Interviewer: The target is the molybdopterin synthase sulfur carrier subunit from Actinomycetota: MTVTVRFFAGARQAAGTASEETELPDGARVTDLVRTLAAAHGPALARVLASSSFLVDEVGGSPERVIPSGAVVDVLPPFSGG

The starting nanobody is: EVQLVESGGGLVQPGGSLTLSCAASGSTISNYLLAWYRQAPGKKRELVAGINDLGIIGYMDSVKGRFTISRDNAKNSVYLQMNSLRAEDTAVYYCAAQNEDDPGDQYWGQGTLVTVSS

Predicted complex (target, then binder):
Amino acid sequence: MTVTVRFFAGARQAAGTASEETELPDGARVTDLVRTLAAAHGPALARVLASSSFLVDEVGGSPERVIPSGAVVDVLPPFSGG
Amino acid sequence: EVQLVESGGGLVQPGGSLTLSCAASGSTISNYLLAWYRQAPGKKRELVAGINDLGIIGYMDSVKGRFTISRDNAKNSVYLQMNSLRAEDTAVYYCAAQNEDDPGDQYWGQGTLVTVSS
């Protein structure tokens, strides 16, 4: 199945793109997407993803949540500093 | 440089409502990813809701349907309407902003306490 991934702010900088399409097995979870993105992009994005929040069709929750076919997944980077 | 100031916290009964406000000063926040976080005593700070510069909104599952995030770029502000409050919503609520084009340009407010107790 194909999912659309959108990267925001610090996640966009680490990914080098604002969005991409990612192929996943049917029934894949957010954790599977994270592994796929880390493998495709390398350690800079992998580090950001480890602390990022994931919104599947605008709803965030457990990283073990199943991703629906054709979903849009938004990657919100961690906020640090202050 | 941006400063964020939260307001609107307080003591409320379970099932009640509160509106939190976050006013930004120093620079406009129109190109910022904005978010509300909360931290209960002894717990990790967690995301509640986010809204980006294009108005795309997301909520954590625990608050979906009860909380509403909004932004008003003309007033340089972001809001959180909280309805059907529960004891587990008790926390310090923080406003945060991160520049979409410069992620190191990010800010936190000092927090506003929300207590949900009978």
């Amino acid at each position: 199945m194909t999912v659309t991934v959108r990267f925001f702010a610090g996640a966009r900088q680490a990914a080098g793109t604002a969005s991409e399409e990612t192929e996943l097995p049917d029934g894949a979870r957010v954790t599977d997407l994270v592994r796929t993105l880390a493998a495709a992009h390398g350690p800079a994005l992998a580090r950001v993803l480890a602390s990022s929040s994931f919104l599947v069709d605008e709803v965030g929750g457990s990283p073990e949540r199943v991703i629906p076919s054709g979903a849009v997944v938004d990657v919100l980077p961690p906020f640090s500093g202050g | 440089e941006v400063q964020l100031v939260e307001s609107g916290g307080g003591l409320v009964q379970p099932g009640g409502s509160l509106t939190l406000s976050c006013a930004a000063s120093g620079s406009t926040i129109s190109n910022y990813l904005l978010a509300w976080y909360r931290q209960a005593p002894g717990k990790k700070r967690e995301l509640v809701a986010g809204i980006n510069d294009l108005g795309i909104i997301g909520y954590m599952d625990s608050v979906k349907g009860r909380f509403t995030i909004s932004r008003d770029n003309a007033k340089n502000s972001v809001y959180l309407q909280m309805n059907s409050l529960r004891a587990e919503d008790t926390a310090v609520y923080y406003c945060a902003a991160q520049n979409e084009d410069d992620p190191g340009d990010q800010y936190w407010g000092q927090g506003t306490l929300v207590t949900v107790s009978s």

Designer: Every structure and binding effect here is predicted, not measured.

Interviewer: The first trial is P103I, numbering sequentially along each chain. This CDR3 proline rests against target A9, G10 and Q13. What is the expected outcome?

Designer: Probably diminished binding, so the starting design remains our template, the best so far. The variant has no reliable pose. Proline's rigid ring may help shape the loop.

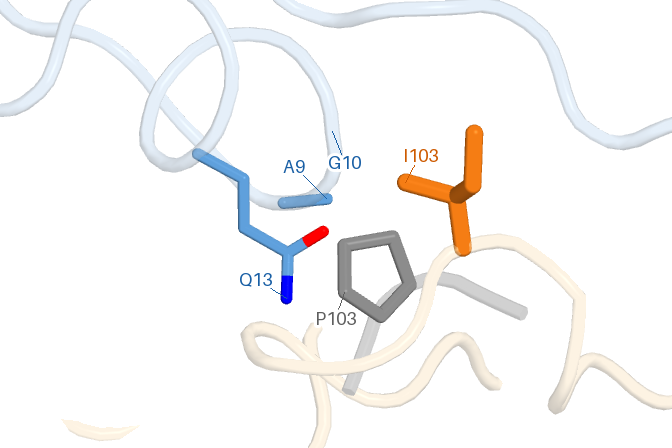
P103I is shown with the old side chain gray, the new one orange, and target A9, G10 and Q13 blue. Each close-up shows one of several predicted models, with close polar atoms joined by dashes; the text follows the consensus of the predictions, so the two can differ.

Interviewer: In CDR2, Y59 makes backbone-to-backbone hydrogen bonds with target E58 and G60. Does Y59R compromise recognition?

Designer: Yes, predicted recognition suffers, and the binder's placement becomes uncertain. Arginine could make the same backbone bonds, so those contacts don't explain the loss.

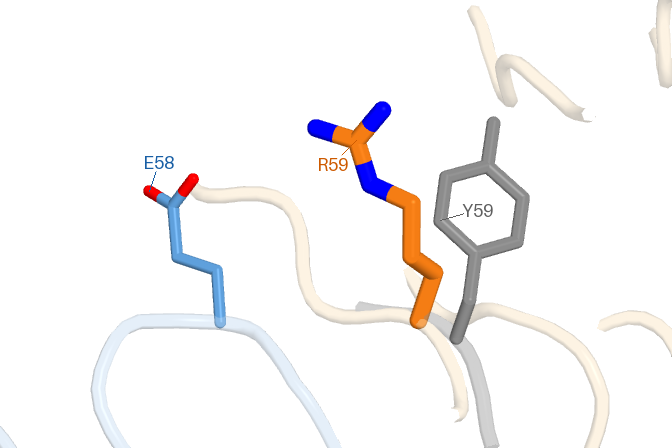
Y59R is shown beside target E58.

Interviewer: In CDR2, D53 has no steady target contact and I57 grazes target E58. Is D53S+I57T worse at binding than the template?

Designer: No, it is predicted to be better, and it becomes the template. S53 likewise lacks a steady partner, and T57 still grazes target E58. The contacts offer no explanation, and neither edit can be credited alone.

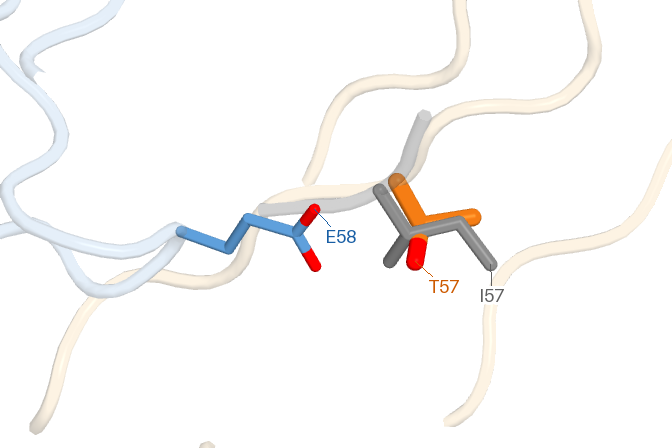
I57T is shown beside target E58.

Interviewer: G104 in CDR3 makes no lasting target contact. Is my colleague right that G104D binds more poorly?

Designer: No, predicted binding is comparable, and the template keeps glycine. The aspartate finds no steady partner either, which may be why it matters little.

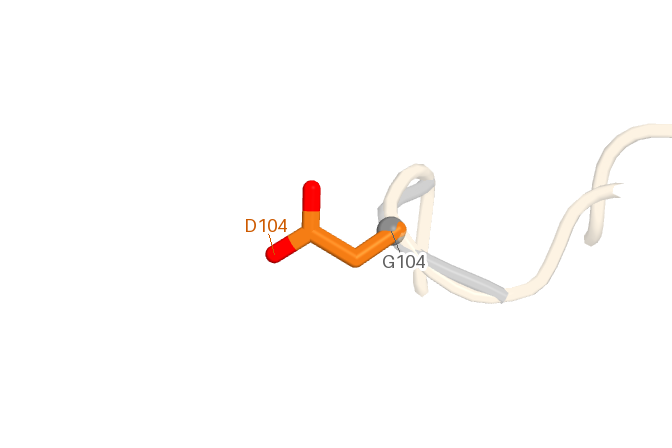
G104D is shown with no target residue close enough to draw.

Interviewer: What should we expect from D101Q+Q106T in CDR3?

Designer: D101 forms a salt bridge with target R12, while Q106 touches target F79 and S80 and hydrogen-bonds to the latter. Binding is probably greatly diminished, and no dependable pose emerges. Glutamine removes the charge and threonine shortens the reach, so either could be responsible.

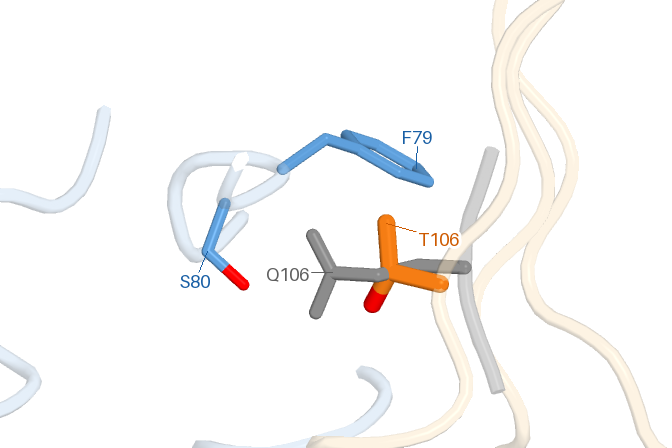
Q106T is shown with target F79 and S80.

Interviewer: Q98 in CDR3 lies against target A9 and F79 and hydrogen-bonds to the backbone of G10 and P78. Does Q98T compromise recognition?

Designer: Yes, severely, in the prediction. There is no trustworthy pose, but threonine is probably too short to bridge those backbone groups.

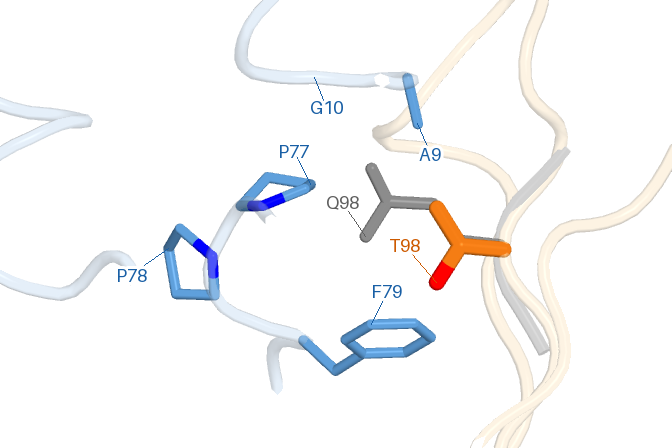
The Q98T variant is laid onto the earlier design's pose, with target A9, G10, P77, P78 and F79.

Interviewer: A96 in CDR3 touches target F79. Is A96I a worse binder than the template?

Designer: Yes, it is predicted to be far worse, with no settled placement. A bulky, branched side chain may take up room that the target's ring needs.

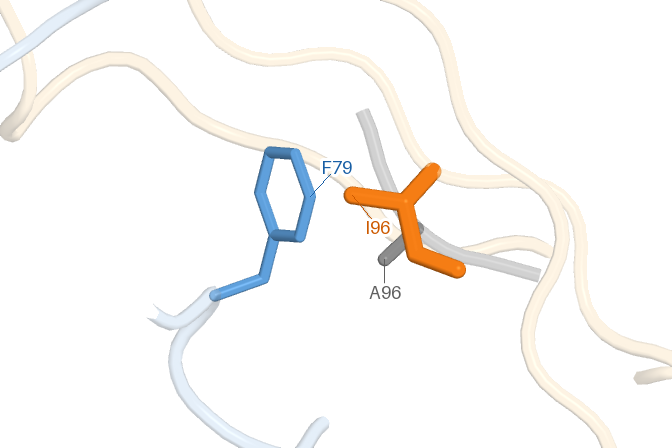
A96I is shown with target F79.

Interviewer: L54 in CDR2 has no steady contact with the target. My colleague thinks L54S binds more poorly. Do you agree?

Designer: No, it is predicted to bind much more strongly and becomes the template. S54 has no steady contact either, but framework W108 gains a hydrogen bond to the backbone of target G81. Serine may suit the loop better than a greasy leucine, though the contacts don't clearly explain so large a gain.

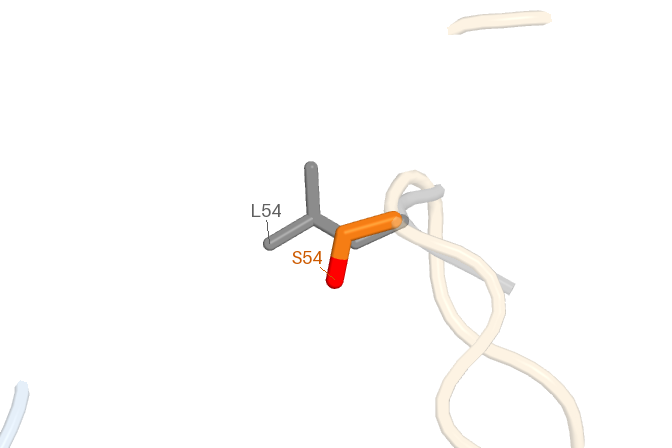
L54S is shown with no target residue near enough to draw.

Interviewer: What is the expected outcome of L33T+Y59H?

Designer: L33 in CDR1 nestles against target A9, P77 and F79, and Y59 pairs with the target backbone at E58 and G60. Binding is probably much weaker, and the pose is unresolved. Threonine may cover that nonpolar patch poorly, but the histidine could also contribute.

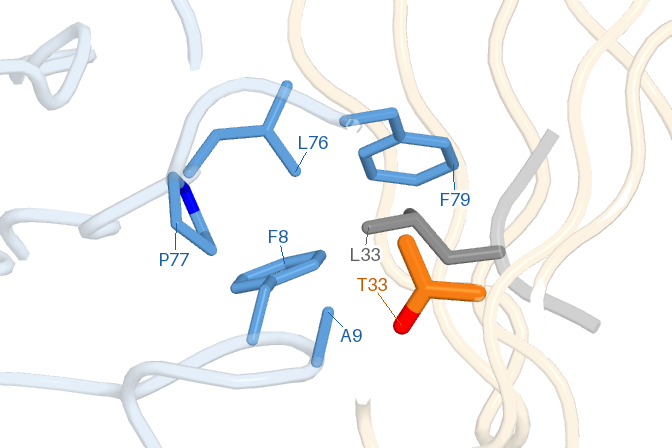
L33T is shown with target F8, A9, L76, P77 and F79.

Interviewer: N52 in CDR2 sits against target F8. Does N52L compromise recognition?

Designer: Yes, modelled recognition falls sharply. L52 still touches target F8, but binder L33 trades target A9 for L76, and binder I56 picks up target E58. Binder D61 stops packing against target G60, and W108 loses its bond to target G81. Leucine's bulk may nudge the whole interface out of position.

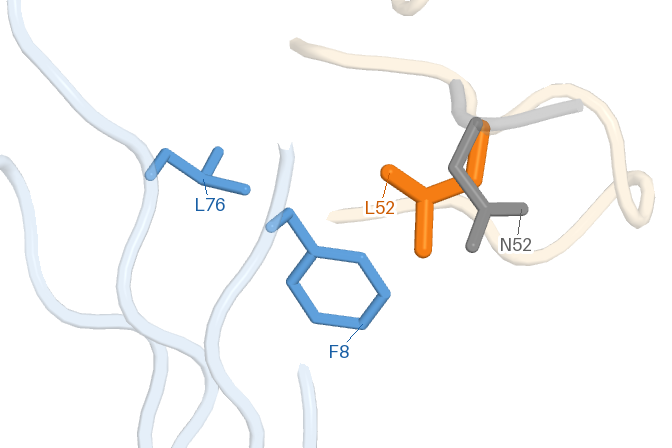
N52L is shown with target F8 and L76.

Interviewer: Is N52L+E100I worse than the template? N52 touches target F8, and the backbone of E100 in CDR3 hydrogen-bonds to target R12.

Designer: Yes, predicted binding is far worse, with no convincing pose. N52L is already very costly alone, so this says little about isoleucine.

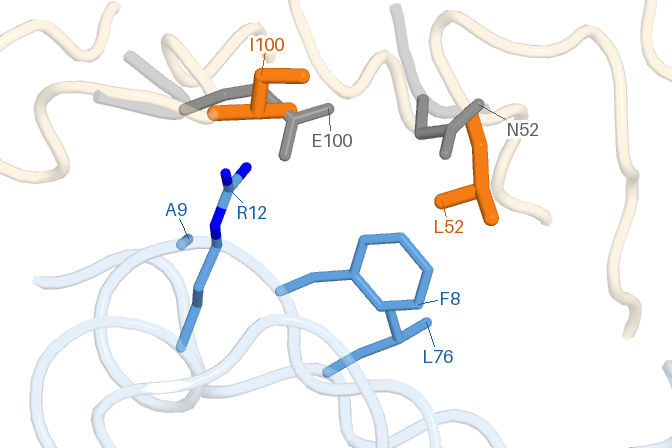
N52L+E100I is shown with target F8, A9, R12 and L76.

Interviewer: My colleague expects G58R+Q98I to bind more poorly. What is your opinion?

Designer: G58 in CDR2 only brushes target L55 and E58, while Q98 holds target A9, G10, P78 and F79. The prediction agrees with your colleague, by a wide margin. The binder sits differently, with R58 on target F79 and I98 on target S51 and S53. Arginine may crowd the original interface, and isoleucine cannot supply glutamine's hydrogen bonds, but their effects can't be separated.

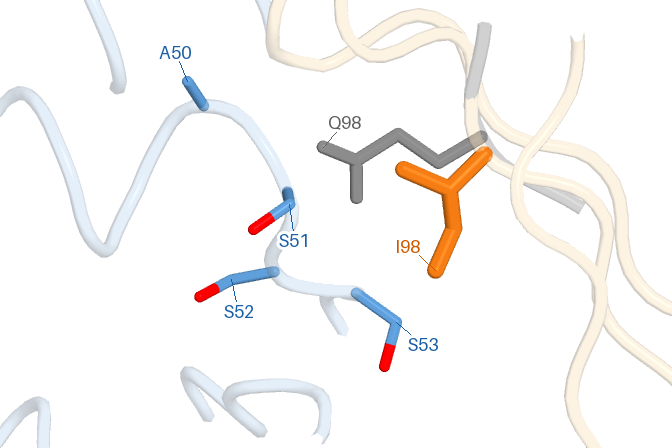
Q98I is shown with the old binder laid onto the new pose, beside target A50, S51, S52 and S53.

Interviewer: What should E100D do, given E100's backbone bond to target R12?

Designer: Probably diminish binding greatly. That bond survives, but binder W108 loses its hydrogen bond to target G81 and its contact with G82. The charge is unchanged, so glutamate's extra length seems to matter.

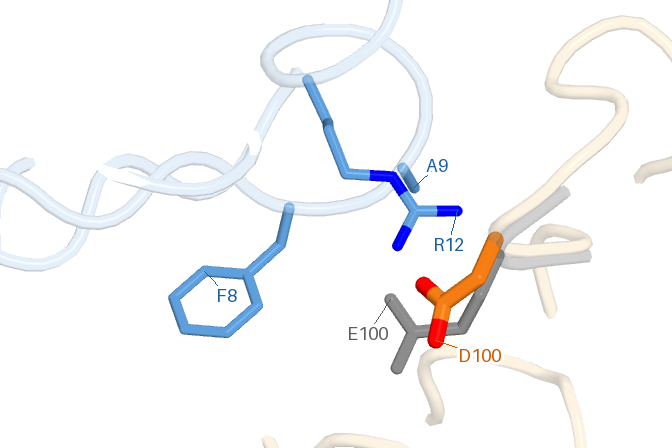
E100D is shown with target F8, A9 and R12.

Interviewer: Back at binder N52, against target F8, does N52S compromise recognition?

Designer: No, predicted recognition improves, and this becomes the template. S52 keeps the contact, and binder I56 now also meets target F8. The smaller side chain may let the loop settle around the ring.

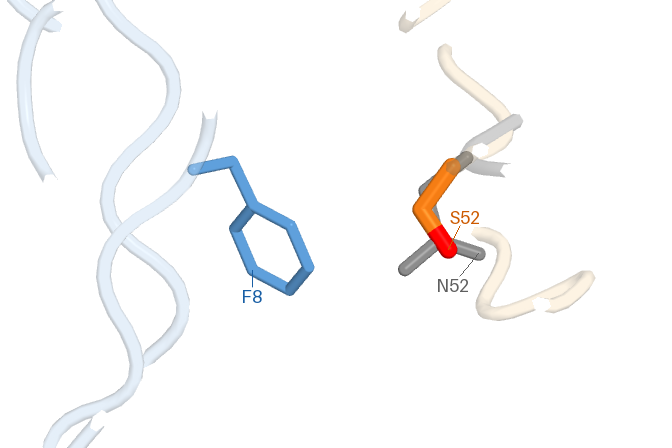
N52S is shown with target F8.

Interviewer: Binder D101 has that salt bridge with target R12. Is D101E worse than the template?

Designer: No, computed binding is about equivalent, and the template keeps aspartate. The bridge persists, though binder Q106 no longer packs against target F79 and S80. Charge may matter more than length here.

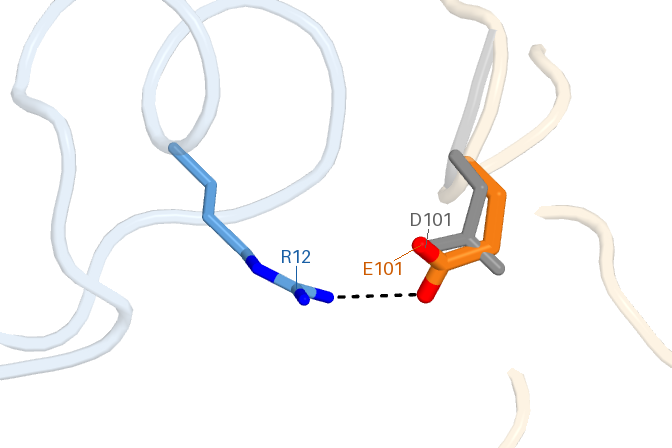
D101E is shown with target R12.

Interviewer: Binder S52 touches target F8. Is it true, as my colleague thinks, that S52D binds more poorly?

Designer: Yes, predicted binding is weaker. D52 still touches target F8 and framework R45 reaches target G82, but binder E100 loses a hydrogen bond to the backbone of target A9. A negative charge probably sits poorly against the nonpolar ring.

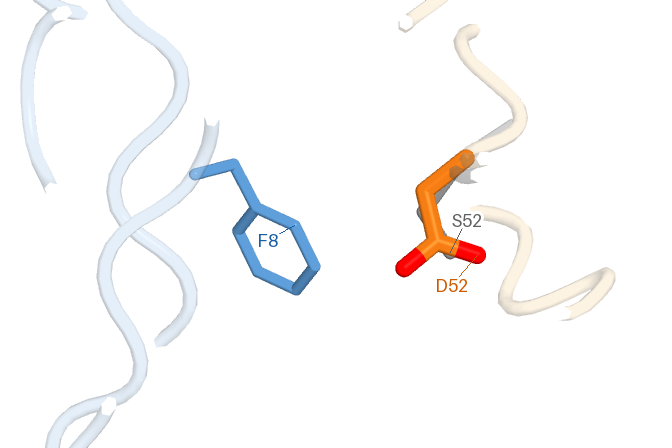
S52D is shown with target F8.

Interviewer: Which design is best overall?

Designer: The one carrying N52S+D53S+L54S+I57T, which has a confidently modelled interface and far better predicted binding than the start: EVQLVESGGGLVQPGGSLTLSCAASGSTISNYLLAWYRQAPGKKRELVAGISSSGITGYMDSVKGRFTISRDNAKNSVYLQMNSLRAEDTAVYYCAAQNEDDPGDQYWGQGTLVTVSS

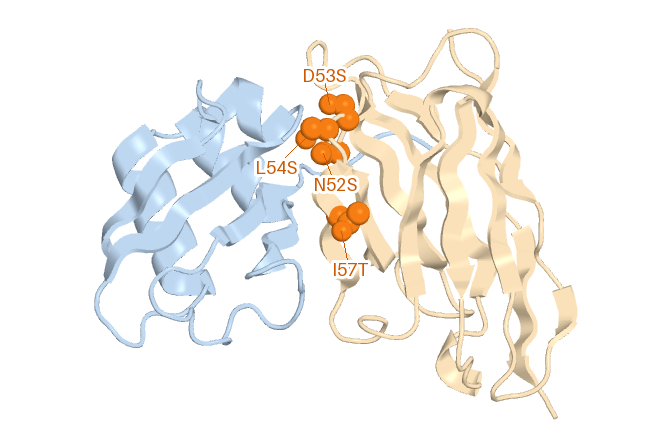
The whole final complex is shown with the target pale blue, the binder pale orange and the side chains changed from the start as orange spheres.

Interviewer: What does this target want from a binder?

Designer: The predictions favor surrounding target F79 with binder L33, A35, Y37, A96, Q98, Q106 and W108. That means nonpolar and aromatic walls, a small side chain at 96, and a glutamine at 98 long enough to hydrogen-bond to the target backbone. Q106 and W108 also hold the target's tail.

Elsewhere in CDR3, they favor glutamate at 100, proline at 103, and either acidic residue at 101 facing target R12. Binder Y59 and D61 supply backbone pairing around target E58 and G60. Beside target F8, small, uncharged serine does best at binder position 52. Small polar residues are also favored at 54 and, as a pair, at 53 and 57, despite little direct contact.

The predictions argue against bulk at binder positions 52 and 96, negative charge at 52, arginine at 59, and shorter side chains at 98 and 100.